Designing a minibinder against Haemophilus transferrin-binding protein B

The chemical problem at this site is how to grip an open sheet, where glycines and alanines leave shallow floors between tyrosines and aliphatic side chains, with acidic residues nearby. The target is a Haemophilus protein containing a transferrin-binding protein B C-lobe/N-lobe beta-barrel domain, and the 74-residue binder meets it with its first and third helices.

Target sequence: MAGVIQYSGYAAHLYNTVPRNPGVDKVVPGKVDINVDFGTKKLAGKIVATDNYQFGADSVVNLSADVKGNKFEGSLNGTSTEGAFYGKDAAELTGYYVNPDKKYLGVYGASKQ

Starting binder: MSEKQRMLVAGLFAIRKLLTEDLTPEEREREAERAVERIYERPFKRMSEEEREKLEGAYEGLRDLIMKVAREPR

In silico complex, binder last:
């Protein structure tokens, strides 16, 4: 049984740095790729900035979560994430992630490939 | 910028406000409700019915995330 399903989509990433122009938020567009193994109930994801943008000091955000029903939640290296599946046969997923120590936060939405 | 990306950005700012500002539970609920209205109402005012159907899944996901963050203590 094929247990691994690939999802791809978009993310919006907020990197809370001290900007050279104070008060300007730095929202960075990103691309999300997620593999969900519905047999083992594990989700692993990777978010990178699109084109030549950067997530500040981090080049990539890695996600790890356990799937419970139509929801998922987990953490990896201080980055916590949670979200849910939507649509027929879990056609889409939406979630957010946060790392308090590295001071970033993001939201993602992806569709089954 | 696509409408899905605009919705993600709007949701991101709503979630940041809920996670970082010192809001009462009532203020959190009200802010979340306002954010969901802006994400939903604004795209629909500019879209055909066909486009709205394509965005419904993203709306549901962002609405659920925003309301969950507003209602759960951190």
């Amino acid at each position: 049984m094929a247990g691994v399903i690939q999802y791809s989509g978009y993310a919006a990433h907020l990197y809370n740095t001290v900007p050279r122009n104070p008060g300007v938020d730095k929202v960075v567009p990103g691309k999300v790729d997620i593999n969900v193994d519905f047999g083992t109930k594990k989700l692993a994801g990777k978010i990178v900035a699109t084109d030549n943008y950067q997530f500040g000091a981090d080049s990539v955000v890695n996600l790890s979560a356990d799937v419970k029903g139509n929801k998922f939640e987990g953490s990896l290296n201080g980055t916590s994430t949670e979200g849910a599946f939507y649509g027929k046969d879990a056609a889409e997923l939406t979630g957010y992630y946060v790392n308090p120590d590295k001071k970033y936060l993001g939201v993602y939405g992806a569709s089954k490939q | 910028m696509s409408e899905k990306q605009r919705m993600l950005v709007a949701g991101l700012f709503a979630i940041r406000k809920l996670l970082t500002e010192d809001l009462t539970p009532e203020e959190r609920e009200r802010e979340a409700e306002r954010a969901v209205e802006r994400i939903y109402e604004r795209p629909f005012k500019r879209m055909s019915e066909e486009e709205r159907e394509k965005l419904e899944g993203a709306y549901e996901g962002l609405r659920d995330l925003i309301m969950k963050v507003a209602r759960e203590p951190r």

All structures and outcomes here are computed, and none has been checked by experiment. Mutations are always in the binder, and each variant is compared with the reference, the best design up to that point.

1. With leucine in place of Glu3 and glutamate in place of Gln5, predicted affinity increases. Position 5, in helix 1, trades a hydrogen bond to the backbone of target Ala11 for packing against target Tyr10, while position 3 has no lasting contact either way. Binder Phe13 also gains contact with target Leu14, and binder Arg74 a salt bridge to target Glu82. Neither mutation can be credited alone, and both are kept.

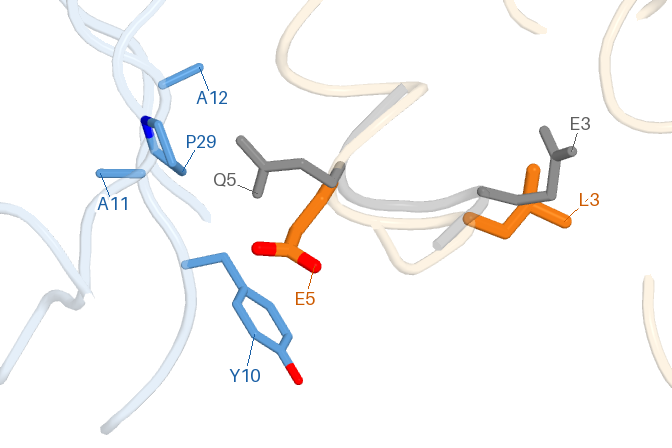
Glutamate in place of Gln5 and leucine in place of Glu3, with old side chains gray, new ones orange, and target residues including Tyr10 and Ala11 blue. In every panel, a dashed line is a polar contact in that particular model; some don't hold up in repeat predictions, and the text doesn't count them.

2. Threonine in place of Ala58 and arginine in place of Glu60 strengthen the modelled interaction, and both join the reference. On helix 3, position 58 still grazes target Glu92 and position 60 still lies against target Tyr86, while binder Arg74 loses its polar contacts. Less negative charge near an acidic patch may help, but the contacts offer no clear explanation.

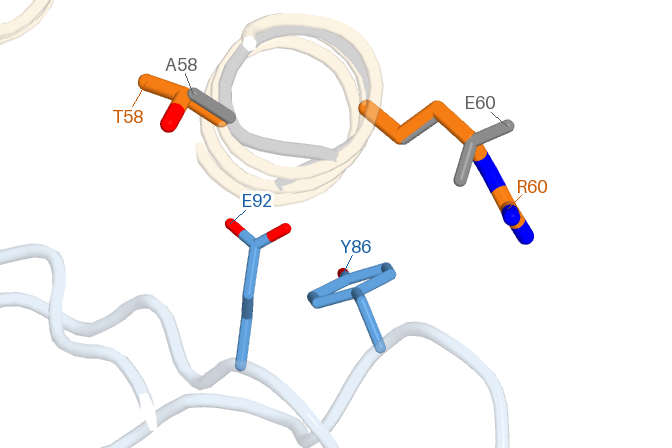
Arginine in place of Glu60 and threonine in place of Ala58, with target Tyr86 and Glu92.

3. Histidine in place of Glu5, leucine in place of Thr20 and valine in place of Asp64 reduce predicted binding. His5 shifts from target Tyr10 to Pro29, and Leu20 reaches target Thr17. Valine cannot make the aspartate's hydrogen bond to target Tyr86, and binder Arg60 also leaves that ring, which plausibly outweighs the new packing.

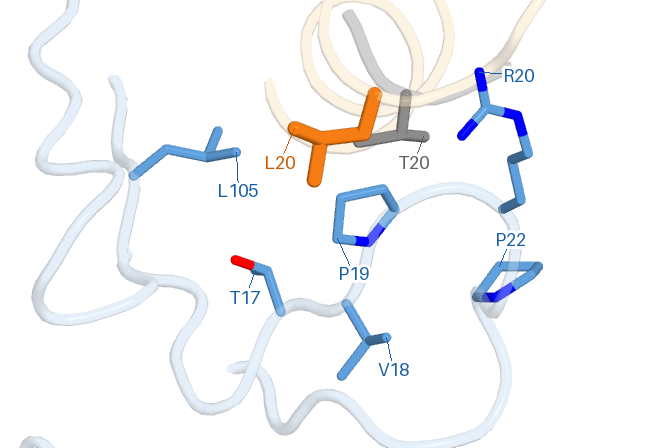
Leucine in place of Thr20, with target Thr17, Val18 and Pro19.

4. Phenylalanine in place of Pro43, isoleucine in place of Val69 and aspartate in place of Pro73 are together expected to help, and all are carried forward. Only position 69 steadily touches the target, at Tyr96 both before and after. The extra methyl may fit that ring better, or replacing the prolines may benefit the binder's own fold.

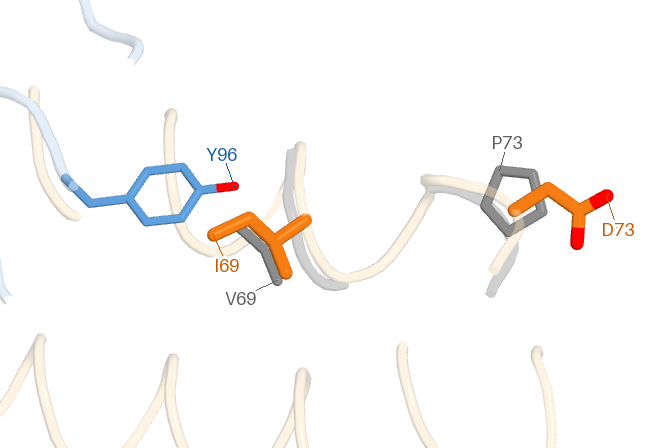
Isoleucine in place of Val69 and aspartate in place of Pro73, with target Tyr96.

5. With isoleucine in place of Glu5 and glutamate in place of Gly61, predicted affinity decreases sharply. The variant has no reliable placement, so its contacts cannot be read. In the reference, Gly61 skims target Tyr86 and Thr94, and there may be no room for a charged side chain, although isoleucine could also be responsible.

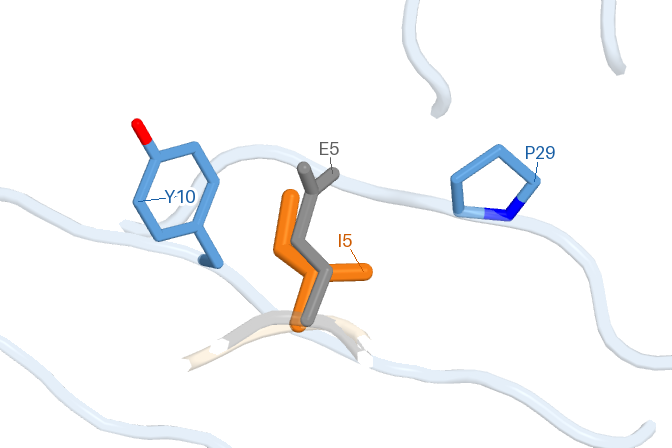
Isoleucine in place of Glu5, superimposed on the reference pose, with target Tyr10 and Pro29.

6. Histidine in place of Arg16 and alanine in place of Arg60 leave predicted binding essentially unchanged, so the reference stands. His16 loses the salt bridge to target Asp25, but keeps target Leu14 and Leu105 and adds Thr17. Ala60 still meets target Tyr86. Neither arginine appears indispensable.

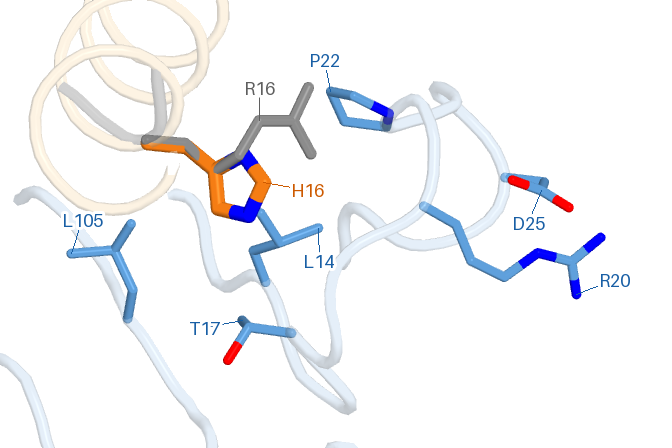
Histidine in place of Arg16, with target Leu14, Thr17, Asp25 and Leu105.

7. Isoleucine in place of Glu5 and methionine in place of Ile69 make the modelled interaction much weaker. Both positions keep their partners, target Tyr10 and Tyr96, but binder Ile15 and Leu19 lose target Leu105. Ile5 has now appeared in two large losses, which makes it suspect without isolating it.

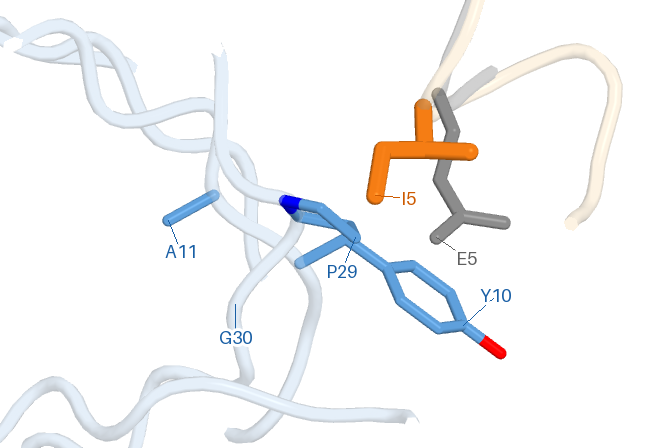
Isoleucine in place of Glu5, with target Tyr10, Ala11 and Pro29.

8. Phenylalanine in place of Val9 and tyrosine in place of Leu62 are expected to hurt considerably. Phe9 spreads from target Val27 onto Ala12 and Pro29, and Tyr62 reaches target Val107. Meanwhile binder Leu8 loses target Val107 and Tyr108, and binder Glu5 loses target Tyr10. The rings seem to gain their contacts by displacing existing ones.

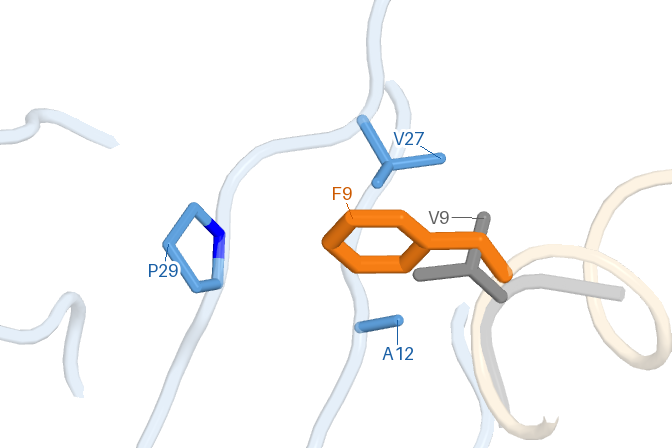
Phenylalanine in place of Val9, with target Ala12, Val27 and Pro29.

9. With arginine in place of Ser2 and leucine in place of Gly57, predicted affinity holds about level. Arg2 hydrogen-bonds to target Tyr10, and Leu57 exchanges a backbone hydrogen bond to target Thr94 for packing against target Tyr86, Gly87 and Glu92. Binder Leu8 loses target Val107, so gains and losses may cancel.

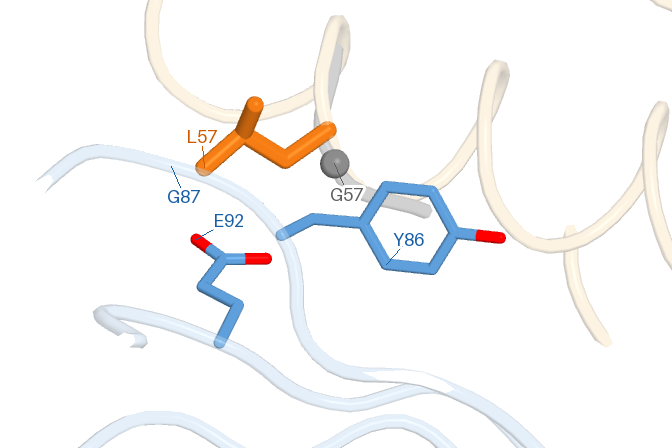
Leucine in place of Gly57, with target Tyr86, Gly87 and Glu92.

10. Leucine in place of Arg16 and tyrosine in place of Leu62 greatly reduce predicted binding. Leu16 keeps the arginine's nonpolar contacts without the bridge to target Asp25, a loss tolerated in variant 6. That points toward Tyr62, which presses against target Thr94 and Val107 while binder Glu5 and Leu8 again shed contacts.

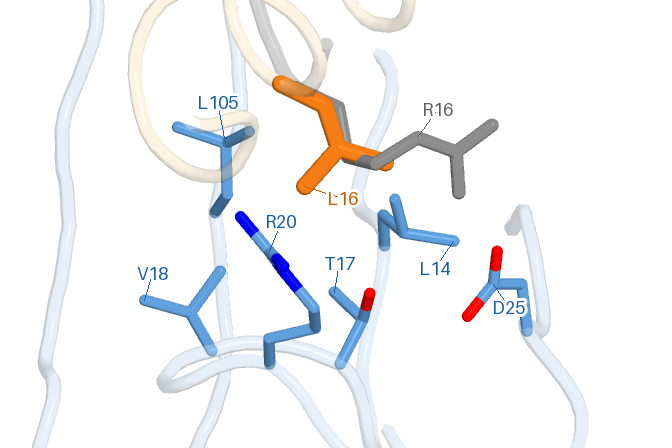
Leucine in place of Arg16, with target Leu14, Asp25 and Leu105.

11. Isoleucine in place of Ser2 and aspartate in place of Arg60 make little difference to the modelled interaction. Ile2 settles against target Tyr10, and Asp60 stays beside target Tyr86. Tolerance of this charge reversal argues against a simple electrostatic reading of variant 2.

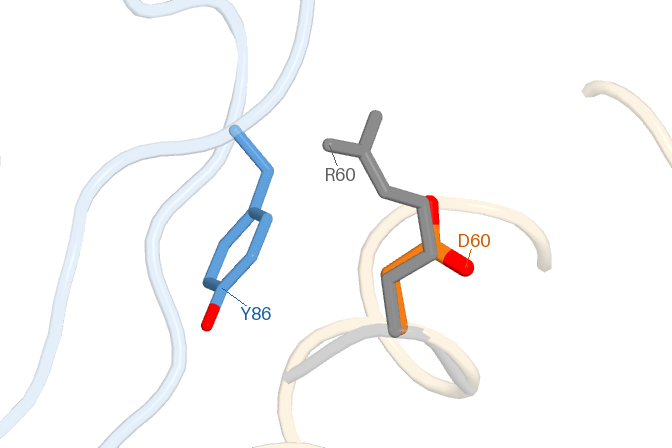
Aspartate in place of Arg60, with target Tyr86.

12. With glutamate in place of Lys4, glutamate in place of Arg60 and tyrosine in place of Leu65, predicted affinity decreases. The glutamates retain target Tyr10 and Tyr86, respectively. Leu65 covers target Thr94, Gly95 and Tyr96, whereas tyrosine leaves the first two and hydrogen-bonds to the backbone of target Gly83. That may be a poor exchange, though the added negative charge could contribute.

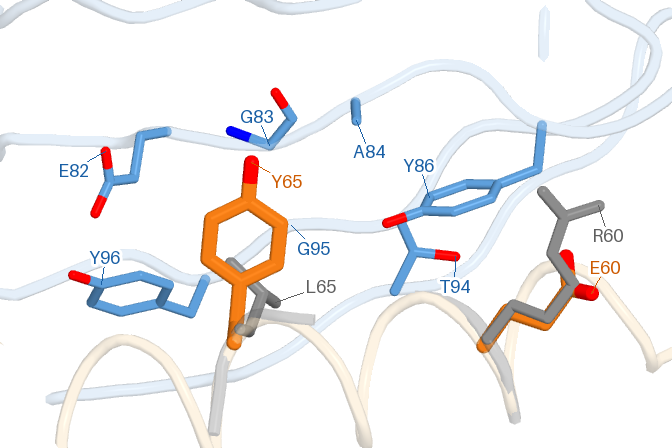
Tyrosine in place of Leu65 and glutamate in place of Arg60, with target Gly83, Tyr86 and Tyr96.

13. Serine in place of Leu12 and lysine in place of Arg16 leave predicted binding about the same. Lys16 preserves the salt bridge to target Asp25. Leu12 spans a broad patch, including target Ala12 to Leu14 and Leu105 to Val107, of which serine keeps only Leu14. The contacts do not explain why this costs so little.

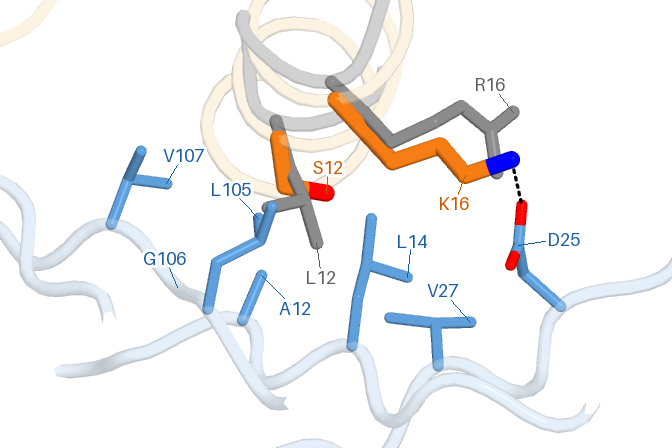
Serine in place of Leu12 and lysine in place of Arg16, with target Leu14, Asp25 and Val107.

14. With aspartate in place of Glu5, alanine in place of Leu8 and phenylalanine in place of Leu65, the modelled interaction gets far weaker. Asp5 lets go of target Tyr10, and alanine gives up most of the leucine's hold on target Tyr10, Val107 and Tyr108. Since Phe65 keeps that position's partners, the stripped packing on helix 1 is the likelier cause.

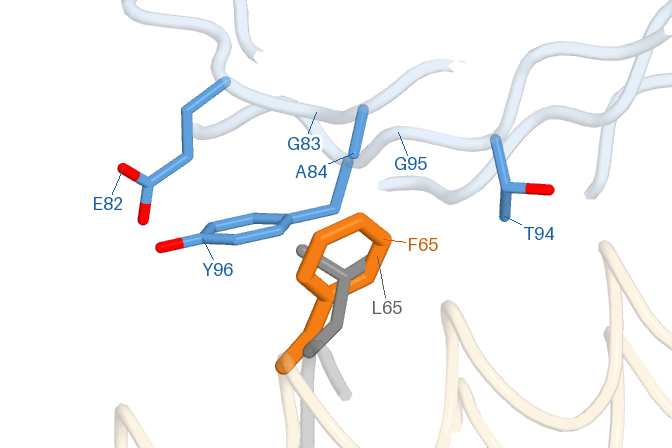
Phenylalanine in place of Leu65, with target Gly83, Thr94, Gly95 and Tyr96.

15. Tyrosine in place of Arg16, valine in place of Thr58 and tyrosine in place of Leu65 lower predicted affinity steeply. Tyr16 swaps the bridge to target Asp25 for a hydrogen bond to the backbone of target Thr17, and Val58 reaches target Gly109. Tyr65 again abandons target Thr94 and Gly95, and the new contacts apparently fail to compensate.

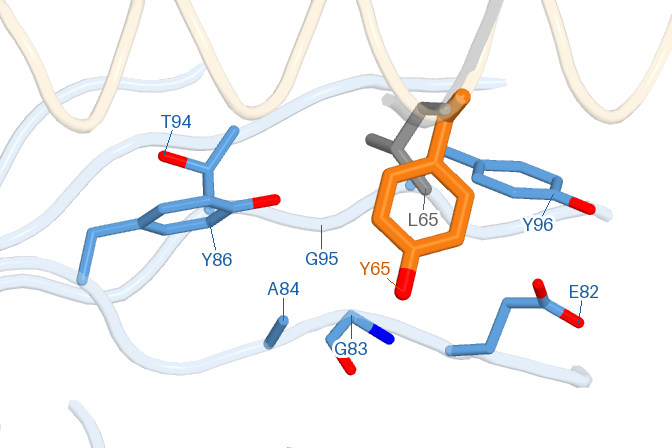
Tyrosine in place of Leu65, with target Glu82, Gly83 and Tyr96.

16. Methionine in place of Leu8 and lysine in place of Leu12 are expected to hurt badly. Both retain most or all of their partners, but binder Lys4 loses target Tyr10, and binder Ile15 and Leu19 lose target Leu105. A long cationic side chain may sit awkwardly on this largely nonpolar patch, or methionine may fit less snugly than leucine.

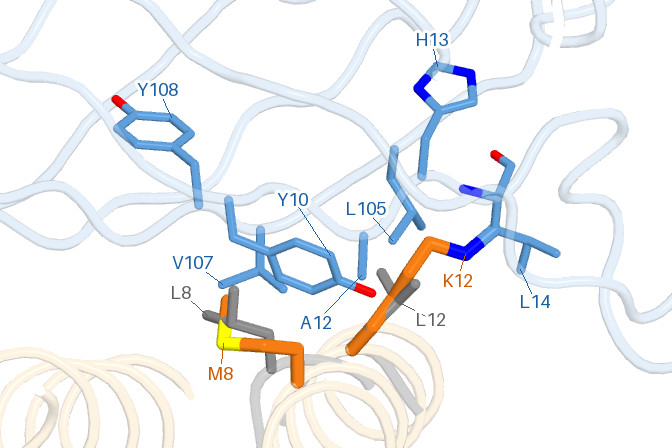
Lysine in place of Leu12 and methionine in place of Leu8, with target Tyr10, Leu14 and Val107.

17. With glycine in place of Glu5, aspartate in place of Leu12 and phenylalanine in place of Leu65, predicted binding is roughly unchanged. Gly5 loses target Tyr10, and Phe65 rests on target Gly83 and Tyr96. Asp12 covers less surface but hydrogen-bonds to the backbone of target Val107, perhaps compensating. Tolerance at positions 5 and 65 here adds to the suspicion on Ala8 in variant 14.

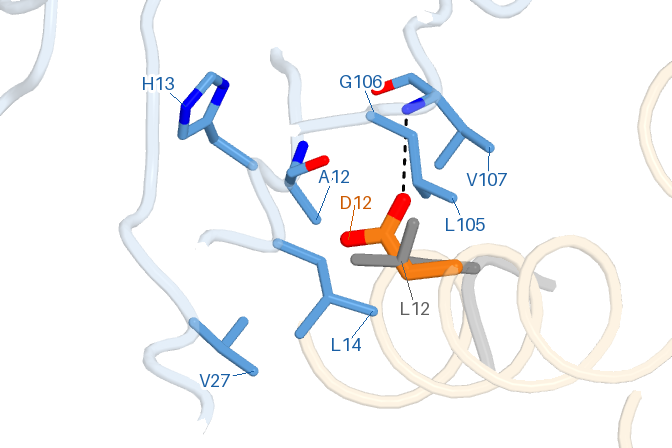
Aspartate in place of Leu12, with target Ala12, Leu14, Leu105 and Val107.

18. Valine in place of Leu12 and glutamine in place of Arg16 hardly move predicted affinity. Valine retains much of the leucine's footprint, and glutamine replaces the salt bridge with hydrogen bonds to target Asp25 and the backbone of target Thr17. Both look like adequate substitutes.

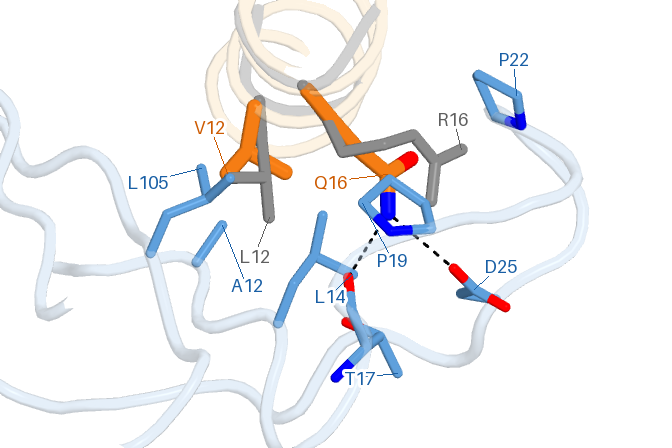
Valine in place of Leu12 and glutamine in place of Arg16, with target Leu14, Thr17 and Asp25.

19. Tyrosine in place of Leu65 and valine in place of Ile69 weaken the modelled interaction severely. Tyr65 leaves target Thr94 and Gly95 to hydrogen-bond with the backbone of target Gly83 and Ala84. Val69 still touches target Tyr96, but binder Ile15 and Leu19 lose their packing. Because phenylalanine is tolerated in variant 17, the hydroxyl may be the difficulty, possibly compounded by the smaller valine.

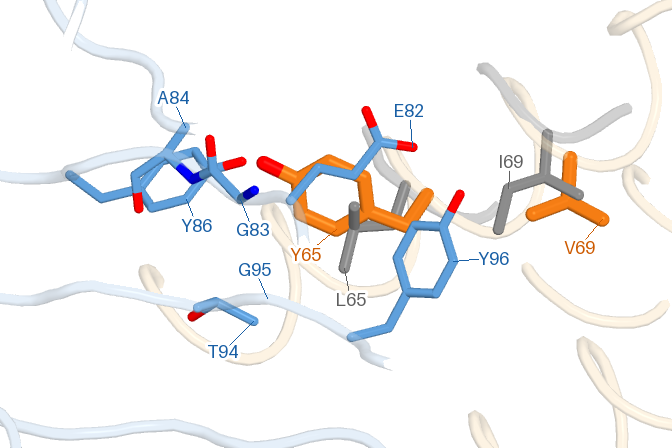
Tyrosine in place of Leu65 and valine in place of Ile69, with target Gly83, Ala84 and Tyr96.

The best design is variant 4, whose predicted binding is far better than the starting binder's and whose interface is confidently modelled. It carries Leu3, Glu5, Phe43, Thr58, Arg60, Ile69 and Asp73.

Final binder: MSLKERMLVAGLFAIRKLLTEDLTPEEREREAERAVERIYERFFKRMSEEEREKLEGTYRGLRDLIMKIAREDR

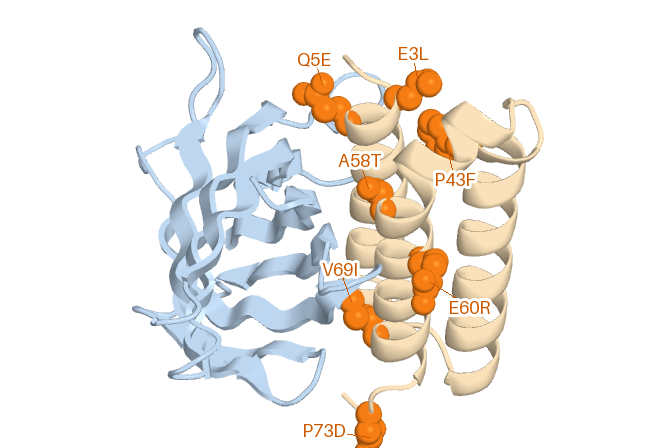
The final complex, with the target pale blue, the binder pale orange and the mutated side chains as orange spheres.

The predictions favor medium-sized aliphatic side chains across this sheet: binder Leu8 against target Tyr10, Val107 and Tyr108, binder Leu65 over target Thr94 to Tyr96, and binder Ile15 and Ile69 beside target Tyr96. Binder Asp64 and Lys68 supply polar contacts to target Tyr86 and Glu82, respectively, though Lys68 is never varied. Binder Leu12 covers much surface, yet smaller residues are tolerated there. Position 16 accepts arginine, lysine, histidine or glutamine, and positions 2 and 60 are permissive.

Because mutations always come in groups, the cautions are inferences. The predictions most consistently disfavor tyrosine at binder positions 62 and 65, isoleucine at 5 and replacement of Leu8. On thinner evidence, they also argue against lysine at 12, glutamate at 61 and valine at 64. Overall, they favor preserving the fit of both helices over adding bulk to reach new contacts.